# Substitutions in a minibinder against acyloxyacyl hydrolase

The target is acyloxyacyl hydrolase from the Chlorobium/Pelodictyon group.

Target sequence: MKTTHTPFKAGILALITALCMLPLQAEAATSDWLHEARVGILAHDTDINLWGAVPSEQGVDFNAELIFTPEWEFWGGSARPNVGLSLNSSGDTSHIYGGGLWEYQWKNGVFFDAGVGLSANNESGKDLGSAVLLRLALEVGYNLSECNRMSLMMDHISNANTADPNPGIDNIGIRFGHLF

Starting binder sequence: GPLSPRERERERAENRTPEEELAGLLPALIIILAFKLFVRIVDDIKDDEEFEEISEITLDLIKKLAKLNPKAGASALAILIALKAKQAARKARR

Backbone model:
């Protein structure tokens, strides 16, 4: 099986570069462009009955995501663009992704997110049918302070039945976020 | 200066009535159910009875949302109609 590829490696480098720039942006204390950064650890390729994937890959994923300031308000919440990555600890499927993230926030400090986007994976695990996949995410969390939050996130990646096979991957884990 | 995105979101939440605050569950539930319907279609999960049951619950929630926010209700209904059309097309191919 071929691994790799230039788009995946270039995407990882770009995301790592953006994350390394966070200390420089922190001195400016502002976020004309960055709304939030999240990091997390996900159980990889789990049997989450909501999505229906059948697990065959191992390990945990280290996840990082940036959420940018452009905002579209609808249904009482806000959608913003996002990019992220998940790196698998066992050498199985890793991916980068981008799309939109919609968030609704309650007075009690609970928030709910829903994400839709595309993923590019490294093709290092089971045959997902395509290097480019649909990503869906659901997340619920709590604001610990004015700028720090914790959440439980689950996501699903699949080729949306545009190719065979389409086993999909479901991940679930915890994330910590910082609002700028 | 203008409010940051975080400040605007906080103000939106603080300005809601108790009824609006409780009704915030409607968009969240609708999205969860729509994602479930969508995944069943795109990953070809063949339980048509479950799909119809979830569709009916989703429609009931959309009707409630439409009473509070007609524009949101209309867009949610359009999404549900599109999902049901995709399901019907998938069933015809089987």
């Amino acid at each position: 099986m071929k691994t790799t590829h230039t788009p995946f490696k270039a995407g990882i480098l770009a995301l790592i570069t953006a994350l390394c720039m966070l200390p420089l942006q922190a001195e400016a204390a502002t976020s004309d462009w960055l709304h939030e950064a999240r990091v997390g650890i996900l159980a990889h390729d789990t049997d989450i009955n909501l999505w229906g994937a059948v697990p065959s890959e191992q390990g945990v994923d280290f996840n990082a995501e940036l959420i940018f300031t452009p905002e579209w308000e609808f249904w009482g919440g806000s959608a913003r663009p996002n990019v992220g990555l998940s790196l698998n600890s066992s050498g199985d499927t890793s991916h980068i992704y981008g799309g939109g993230l919609w968030e609704y926030q309650w007075k009690n400090g609970v928030f709910f997110d829903a994400g839709v986007g595309l993923s590019a994976n490294n093709e290092s695990g089971k045959d997902l049918g395509s290097a480019v996949l649909l990503r869906l995410a659901l997340e619920v969390g709590y604001n610990l302070s004015e700028c720090n939050r914790m959440s439980l996130m689950m996501d699903h990646i699949s080729n949306a039945n545009t190719a065979d096979p389409n086993p999909g991957i479901d991940n679930i884990g915890i994330r910590f976020g910082h609002l700028f | 200066g203008p409010l940051s995105p975080r400040e605007r979101e906080r103000e939106r939440a603080e300005n809601r009535t108790p009824e609006e605050e409780l009704a915030g569950l409607l968009p969240a539930l609708i999205i969860i159910l729509a994602f479930k319907l969508f995944v069943r279609i795109v990953d070809d999960i063949k339980d048509d009875e479950e799909f119809e049951e979830i569709s009916e619950i989703t429609l009931d929630l959309i009707k409630k949302l439409a009473k509070l926010n007609p524009k949101a209700g209309a867009s949610a209904l359009a999404i549900l109609i599109a999902l049901k059309a995709k399901q019907a097309a998938r069933k015809a191919r089987r």

Every structure described here, like every gain, loss or tie, is estimated by computation rather than measured.

## E9R

The E9R variant ranks far below the starting design. The binder's Glu9, in helix 1, lies near the similarly charged target Glu71, so a positive side chain might seem a better match. Yet with arginine the binder cannot be placed reliably on the target, a result the original contacts do not explain.

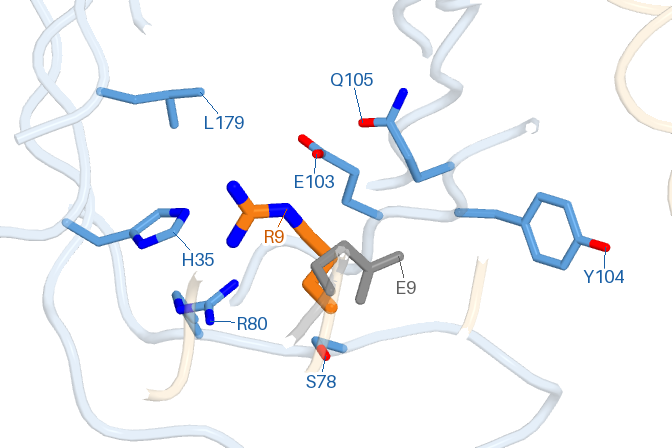
Close-up of E9R, with the old side chain in gray, the new one in orange and target residues, including Ser78, Arg80 and Glu103, in blue. The close-ups each come from a single predicted structure, whose polar contacts are dashed; some don't hold up in repeat predictions, and the text doesn't count them.

## R16K

Substituting R16K makes the design underperform badly in silico. The binder's Arg16, in the loop after helix 1, hydrogen-bonds to the backbone of target Gly76 and Gln105, and both bonds to and rests against Tyr104. With lysine, no dependable binding mode emerges. Lysine keeps the charge, but its amino group probably cannot span the partners reached by arginine's broad guanidinium group.

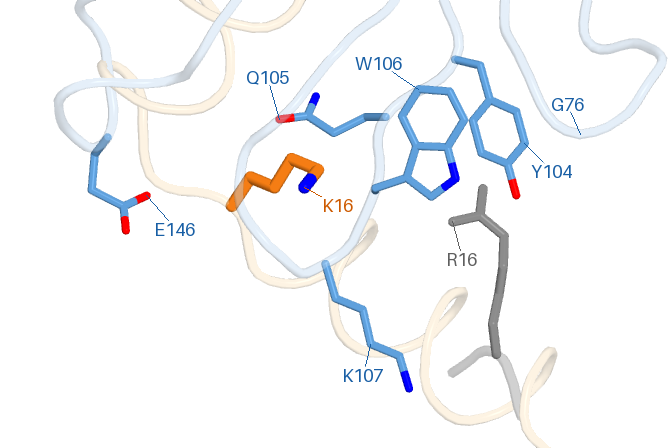
R16K overlaid on the earlier design's pose, with target Gly76, Tyr104 and Gln105.

## E9N

With E9N, the design ranks much lower than the start. Asparagine removes the binder's negative charge near target Glu71 without adding a positive one, but the predicted complex becomes uncertain. Relieving that repulsion is apparently not enough to improve the design.

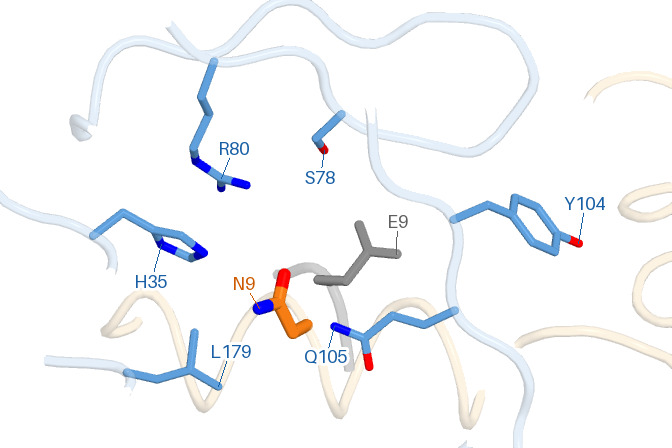
E9N among target His35, Ser78, Arg80 and Gln105.

## P27I

The P27I variant outperforms the starting design in silico by a wide margin and becomes the current lead. In binder helix 2, Ile27 lies against target Trp75 and Trp102, as proline did. Nearby, binder Ile31 gains contact with target Phe112, while binder Ile30 leaves target Trp75 and binder Ser75 trades its hydrogen bond to that ring for simple packing.

Since position 27 keeps its partners, the benefit may come from fit and backbone geometry. Isoleucine offers the aromatic rings a branched hydrocarbon surface and supplies the backbone amide hydrogen that proline lacks, which could steady the helix.

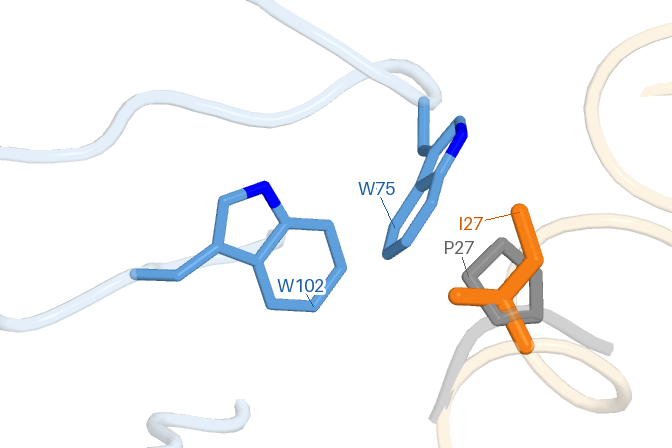
P27I beside target Trp75 and Trp102.

## D43S

Adding D43S to the current lead lowers its rank sharply. The binder's Asp43, at the end of helix 2, forms hydrogen bonds with target His156, Ser158 and Asn166. Serine finds no lasting partner, and the binder shifts, separating its Ile27 from target Trp75. A short hydroxyl side chain probably cannot replace a carboxylate that accepts bonds from several directions.

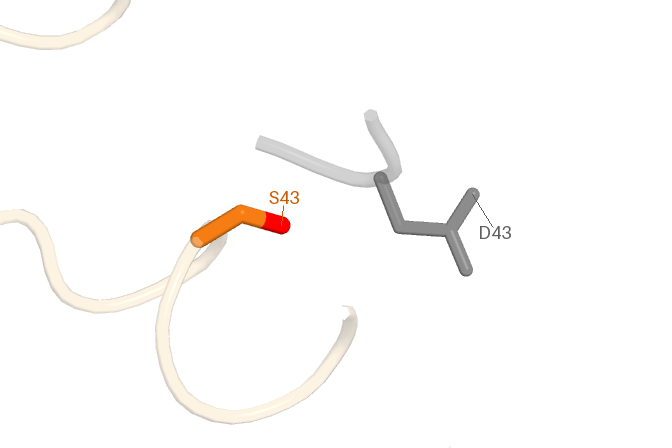
Close-up of D43S, with the old and new binders superimposed.

## A13R

A13R falls far short of the current lead. Ala13, in binder helix 1, only grazes target Gln105, Trp106 and Lys107. Arginine makes fuller contact with Gln105, but binder Arg6 loses target Asn143 and Leu179, and the salt bridge from binder Arg10 to target Glu146 disappears. Accommodating the larger side chain seems to cost the helix more than it gains.

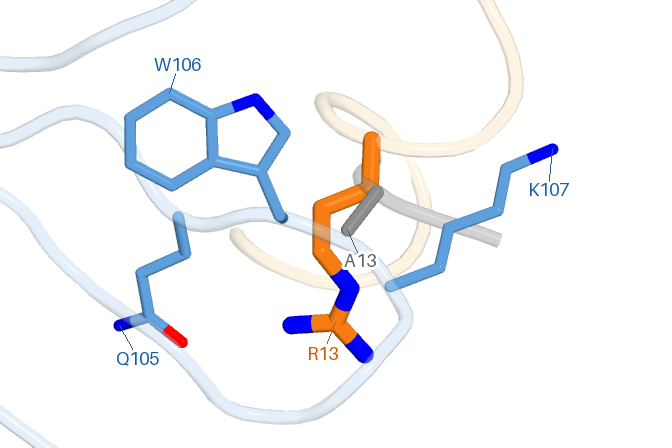
A13R next to target Gln105, Trp106 and Lys107.

## I32R

In silico, I32R strongly underperforms the current lead. The binder's Ile32, midway along helix 2, sits against target Phe112 and Leu138. Arginine holds no stable contact there, and the binder moves, losing the contacts of its Glu21 with target Trp106 and Lys107. The likely difficulty is that this nonpolar patch offers nothing to compensate a buried charge.

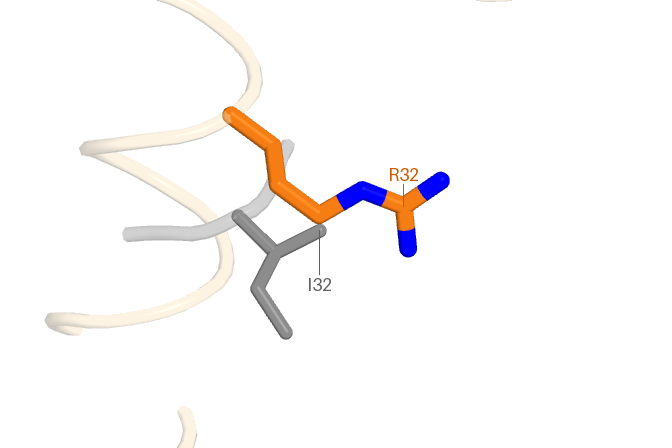
The I32R site, with the two binders overlaid.

## I32N

The I32N variant also ranks far lower. Asparagine gives up the contacts with target Phe112 and Leu138 without finding steady replacements, and the binder adopts a different pose. Because asparagine is neutral, charge alone cannot account for both results at this position; loss of hydrophobic surface is the more plausible common cause.

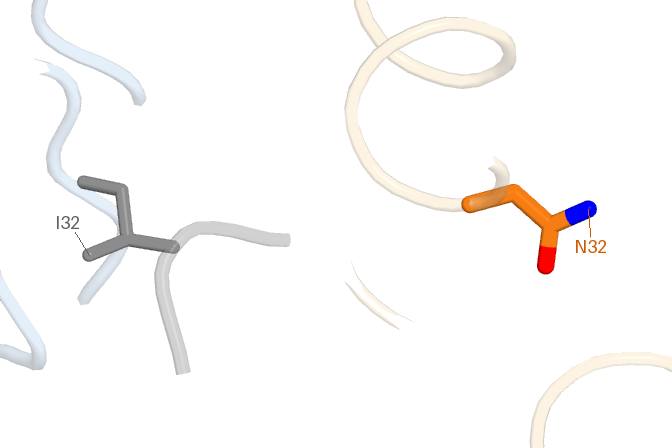
Old and new binders superimposed at the I32N substitution.

## F35Q

A large drop in rank follows F35Q. In the current lead, Phe35 on binder helix 2 covers target Ala114, Leu136 and Leu138, all nonpolar strand residues. The glutamine variant has no well-defined position on the target. Its amide would presumably have to shed water to occupy this surface, with no side chain there to bond to in return.

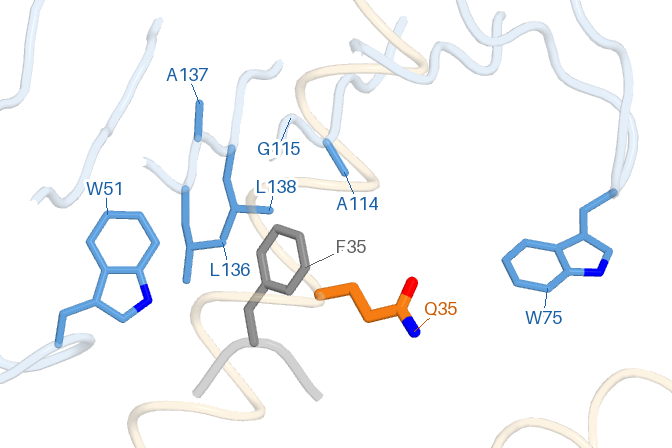
F35Q laid onto the earlier design's pose, with target Trp51, Ala114, Leu136 and Leu138.

## E21L

E21L ranks about level with the current lead and is not carried forward. Glu21, in binder helix 2, hydrogen-bonds through its backbone to target Trp106 and lies against Lys107. Leucine preserves both interactions and adds packing on Trp106, while some helix 1 contacts come and go. The tolerance makes sense if this position contributes mainly through its backbone and the hydrocarbon part of its side chain.

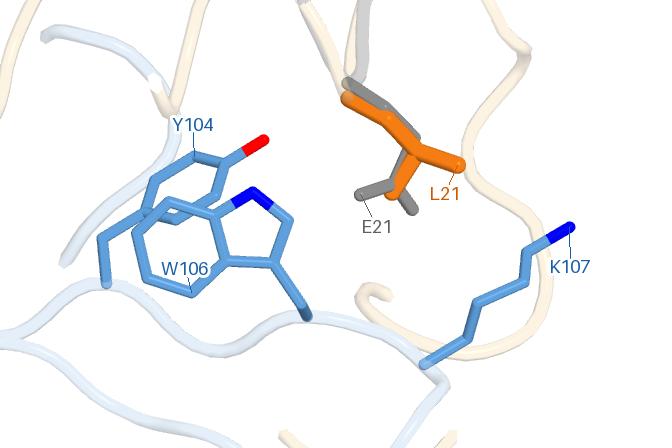
E21L alongside target Tyr104, Trp106 and Lys107.

## D44S

The D44S substitution ranks far beneath the current lead. Binder Asp44, in the loop after helix 2, makes only glancing contact with target Asn161, yet serine leaves the binder without a reliable placement. The contacts do not explain this. Aspartate might support the shape of the binder's own loop, but that is conjecture.

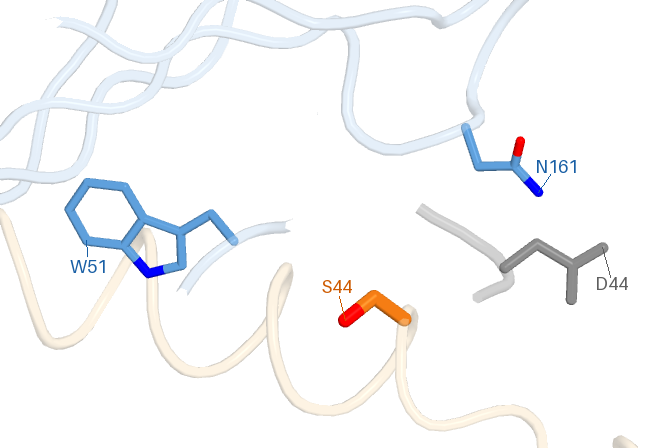
D44S on the earlier design's pose, near target Trp51 and Asn161.

## R12H

With R12H, the design underperforms heavily in silico. Arg12 extends from binder helix 1 to form salt bridges with target Glu71 and Glu73. Histidine is shorter and mostly uncharged at neutral pH, so it is unlikely to satisfy this acidic pair, which may be why no convincing complex is predicted.

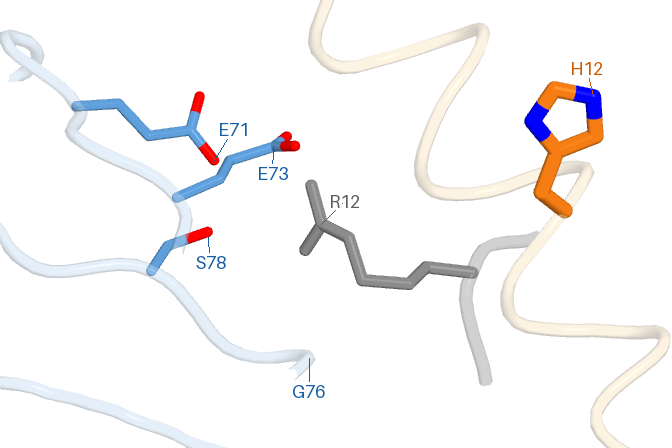
R12H superimposed on the earlier design's pose, with target Glu71, Glu73 and Ser78.

## R16F

R16F ranks much lower than the current lead. Phenylalanine could in principle lie against target Tyr104, as binder Arg16 does, but its ring cannot hydrogen-bond to that residue or to the target backbone at Gly76 and Gln105. The binder's placement becomes uncertain. Together with R16K, this suggests that neither charge nor a flat surface suffices without arginine's arrangement of donors.

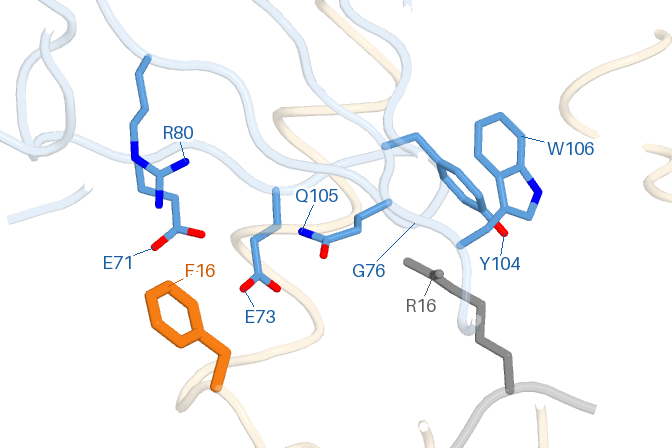
R16F placed on the earlier design's pose, among target Gly76, Tyr104, Gln105 and Trp106.

## R12S

The rank falls steeply with R12S. Serine has neither the length nor the charge to reproduce the salt bridges from binder Arg12 to target Glu71 and Glu73, and the modelled complex is again unreliable. Both replacements at this position point to a need for a long, positive side chain.

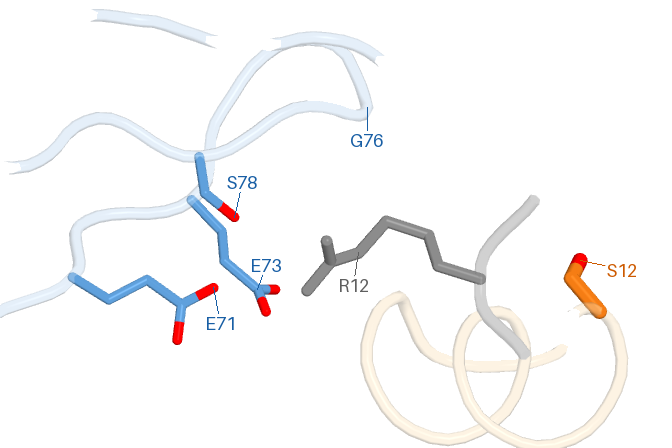
R12S overlaid on the earlier design's pose, beside target Glu71, Glu73 and Gly76.

## I32D

The I32D variant underperforms the current lead in silico by a large margin. Aspartate fails to engage target Phe112 and Leu138, the pose shifts, and binder Ile27 parts from target Trp75. Positive, neutral polar and negative residues have now all fared poorly at position 32, supporting the inference that it needs a hydrophobic side chain.

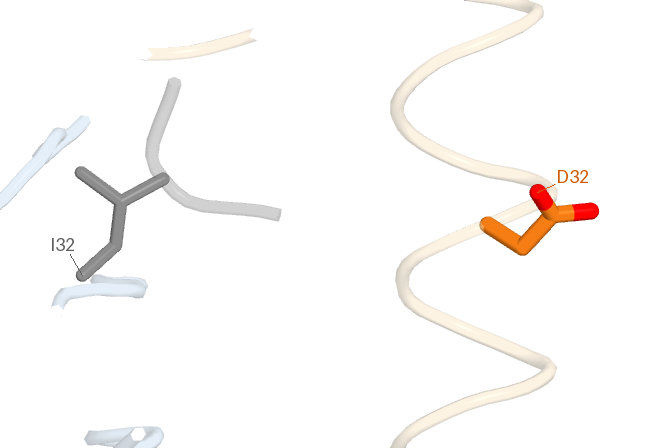
Close-up of I32D in an overlay of the old and new binders.

## E9Y

E9Y ranks higher than the current lead and is carried forward together with P27I. In the P27I background, binder Glu9 rests against target Gln105. Tyrosine instead lies against target His35 and Glu103 and hydrogen-bonds to Glu103. Binder Ala13 gains contact with target Gln105, although the salt bridge between binder Arg10 and target Glu146 is lost.

Arginine and asparagine also removed the negative charge, so the gain more likely reflects tyrosine's combination of an aromatic ring and a hydroxyl group. The comparison is imperfect, however, because those earlier variants lacked P27I.

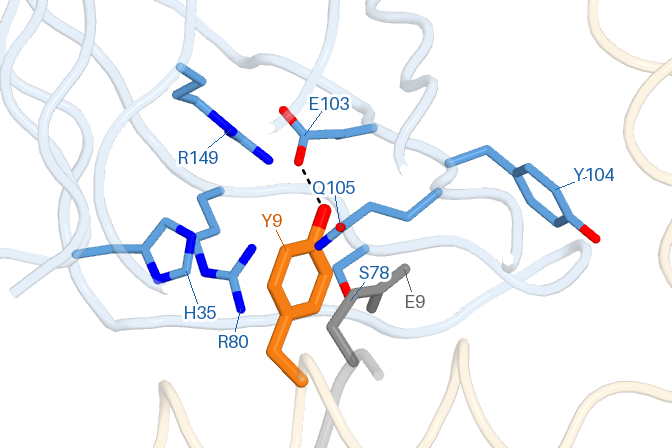
E9Y surrounded by target His35, Arg80, Glu103 and Gln105.

## F35M

F35M performs about as well in silico as the current lead, which keeps its phenylalanine. Methionine at binder position 35 retains contact with target Trp51, Leu136 and Leu138 but not with Ala114 or Val116. Elsewhere, binder Tyr9 loses its packing against target Glu103. Set beside F35Q, the result suggests that this site needs nonpolar bulk more than an aromatic ring.

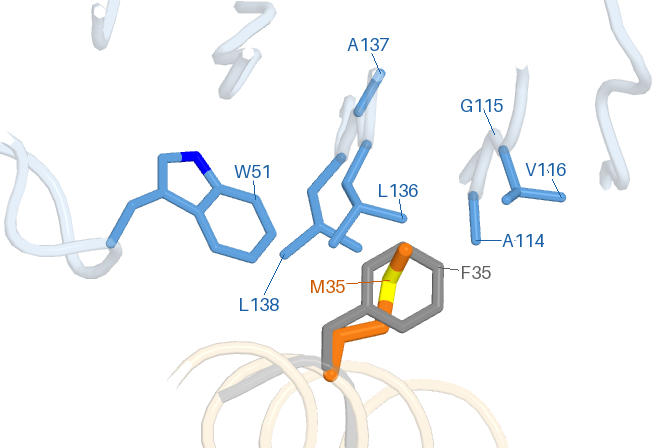
F35M with target Trp51, Ala114, Val116, Leu136 and Leu138.

## The design with P27I and E9Y

The best design overall carries P27I and E9Y. It ranks far above the start, and its interface is predicted with confidence.

Final binder sequence: GPLSPRERYRERAENRTPEEELAGLLIALIIILAFKLFVRIVDDIKDDEEFEEISEITLDLIKKLAKLNPKAGASALAILIALKAKQAARKARR

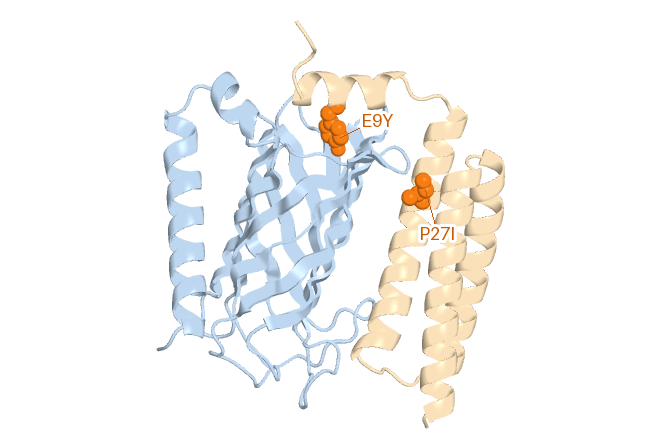
The whole final complex, with the target in pale blue, the binder in pale orange and the E9Y and P27I side chains as orange spheres.

## What this target wants from a binder

The predictions favor a hydrophobic face on binder helix 2, laid across the target's strands and adjoining loops. Isoleucine is preferred to proline at position 27, against target Trp75 and Trp102. Position 32 suits isoleucine against target Phe112 and Leu138, and position 35 accepts phenylalanine or methionine. Binder Ala28, Ile31, Phe38 and Val39 extend this face in the model, though none was varied.

Specific polar interactions flank that face. The favored binder residues are Arg12 for target Glu71 and Glu73, Arg16 for target Tyr104 and the nearby backbone, and Asp43 for target His156, Ser158 and Asn166. At binder position 9, tyrosine is the best residue examined, reaching target His35 and Glu103. Position 21 is more permissive, taking glutamate or leucine.

The predictions disfavor polar or charged residues at binder position 32, glutamine at 35, arginine at 13, and arginine or asparagine at 9. They also favor leaving Arg12, Arg16, Asp43 and Asp44 in place: even an exchange as conservative as arginine to lysine at 16, or as peripheral as aspartate to serine at 44, carries a large computed cost.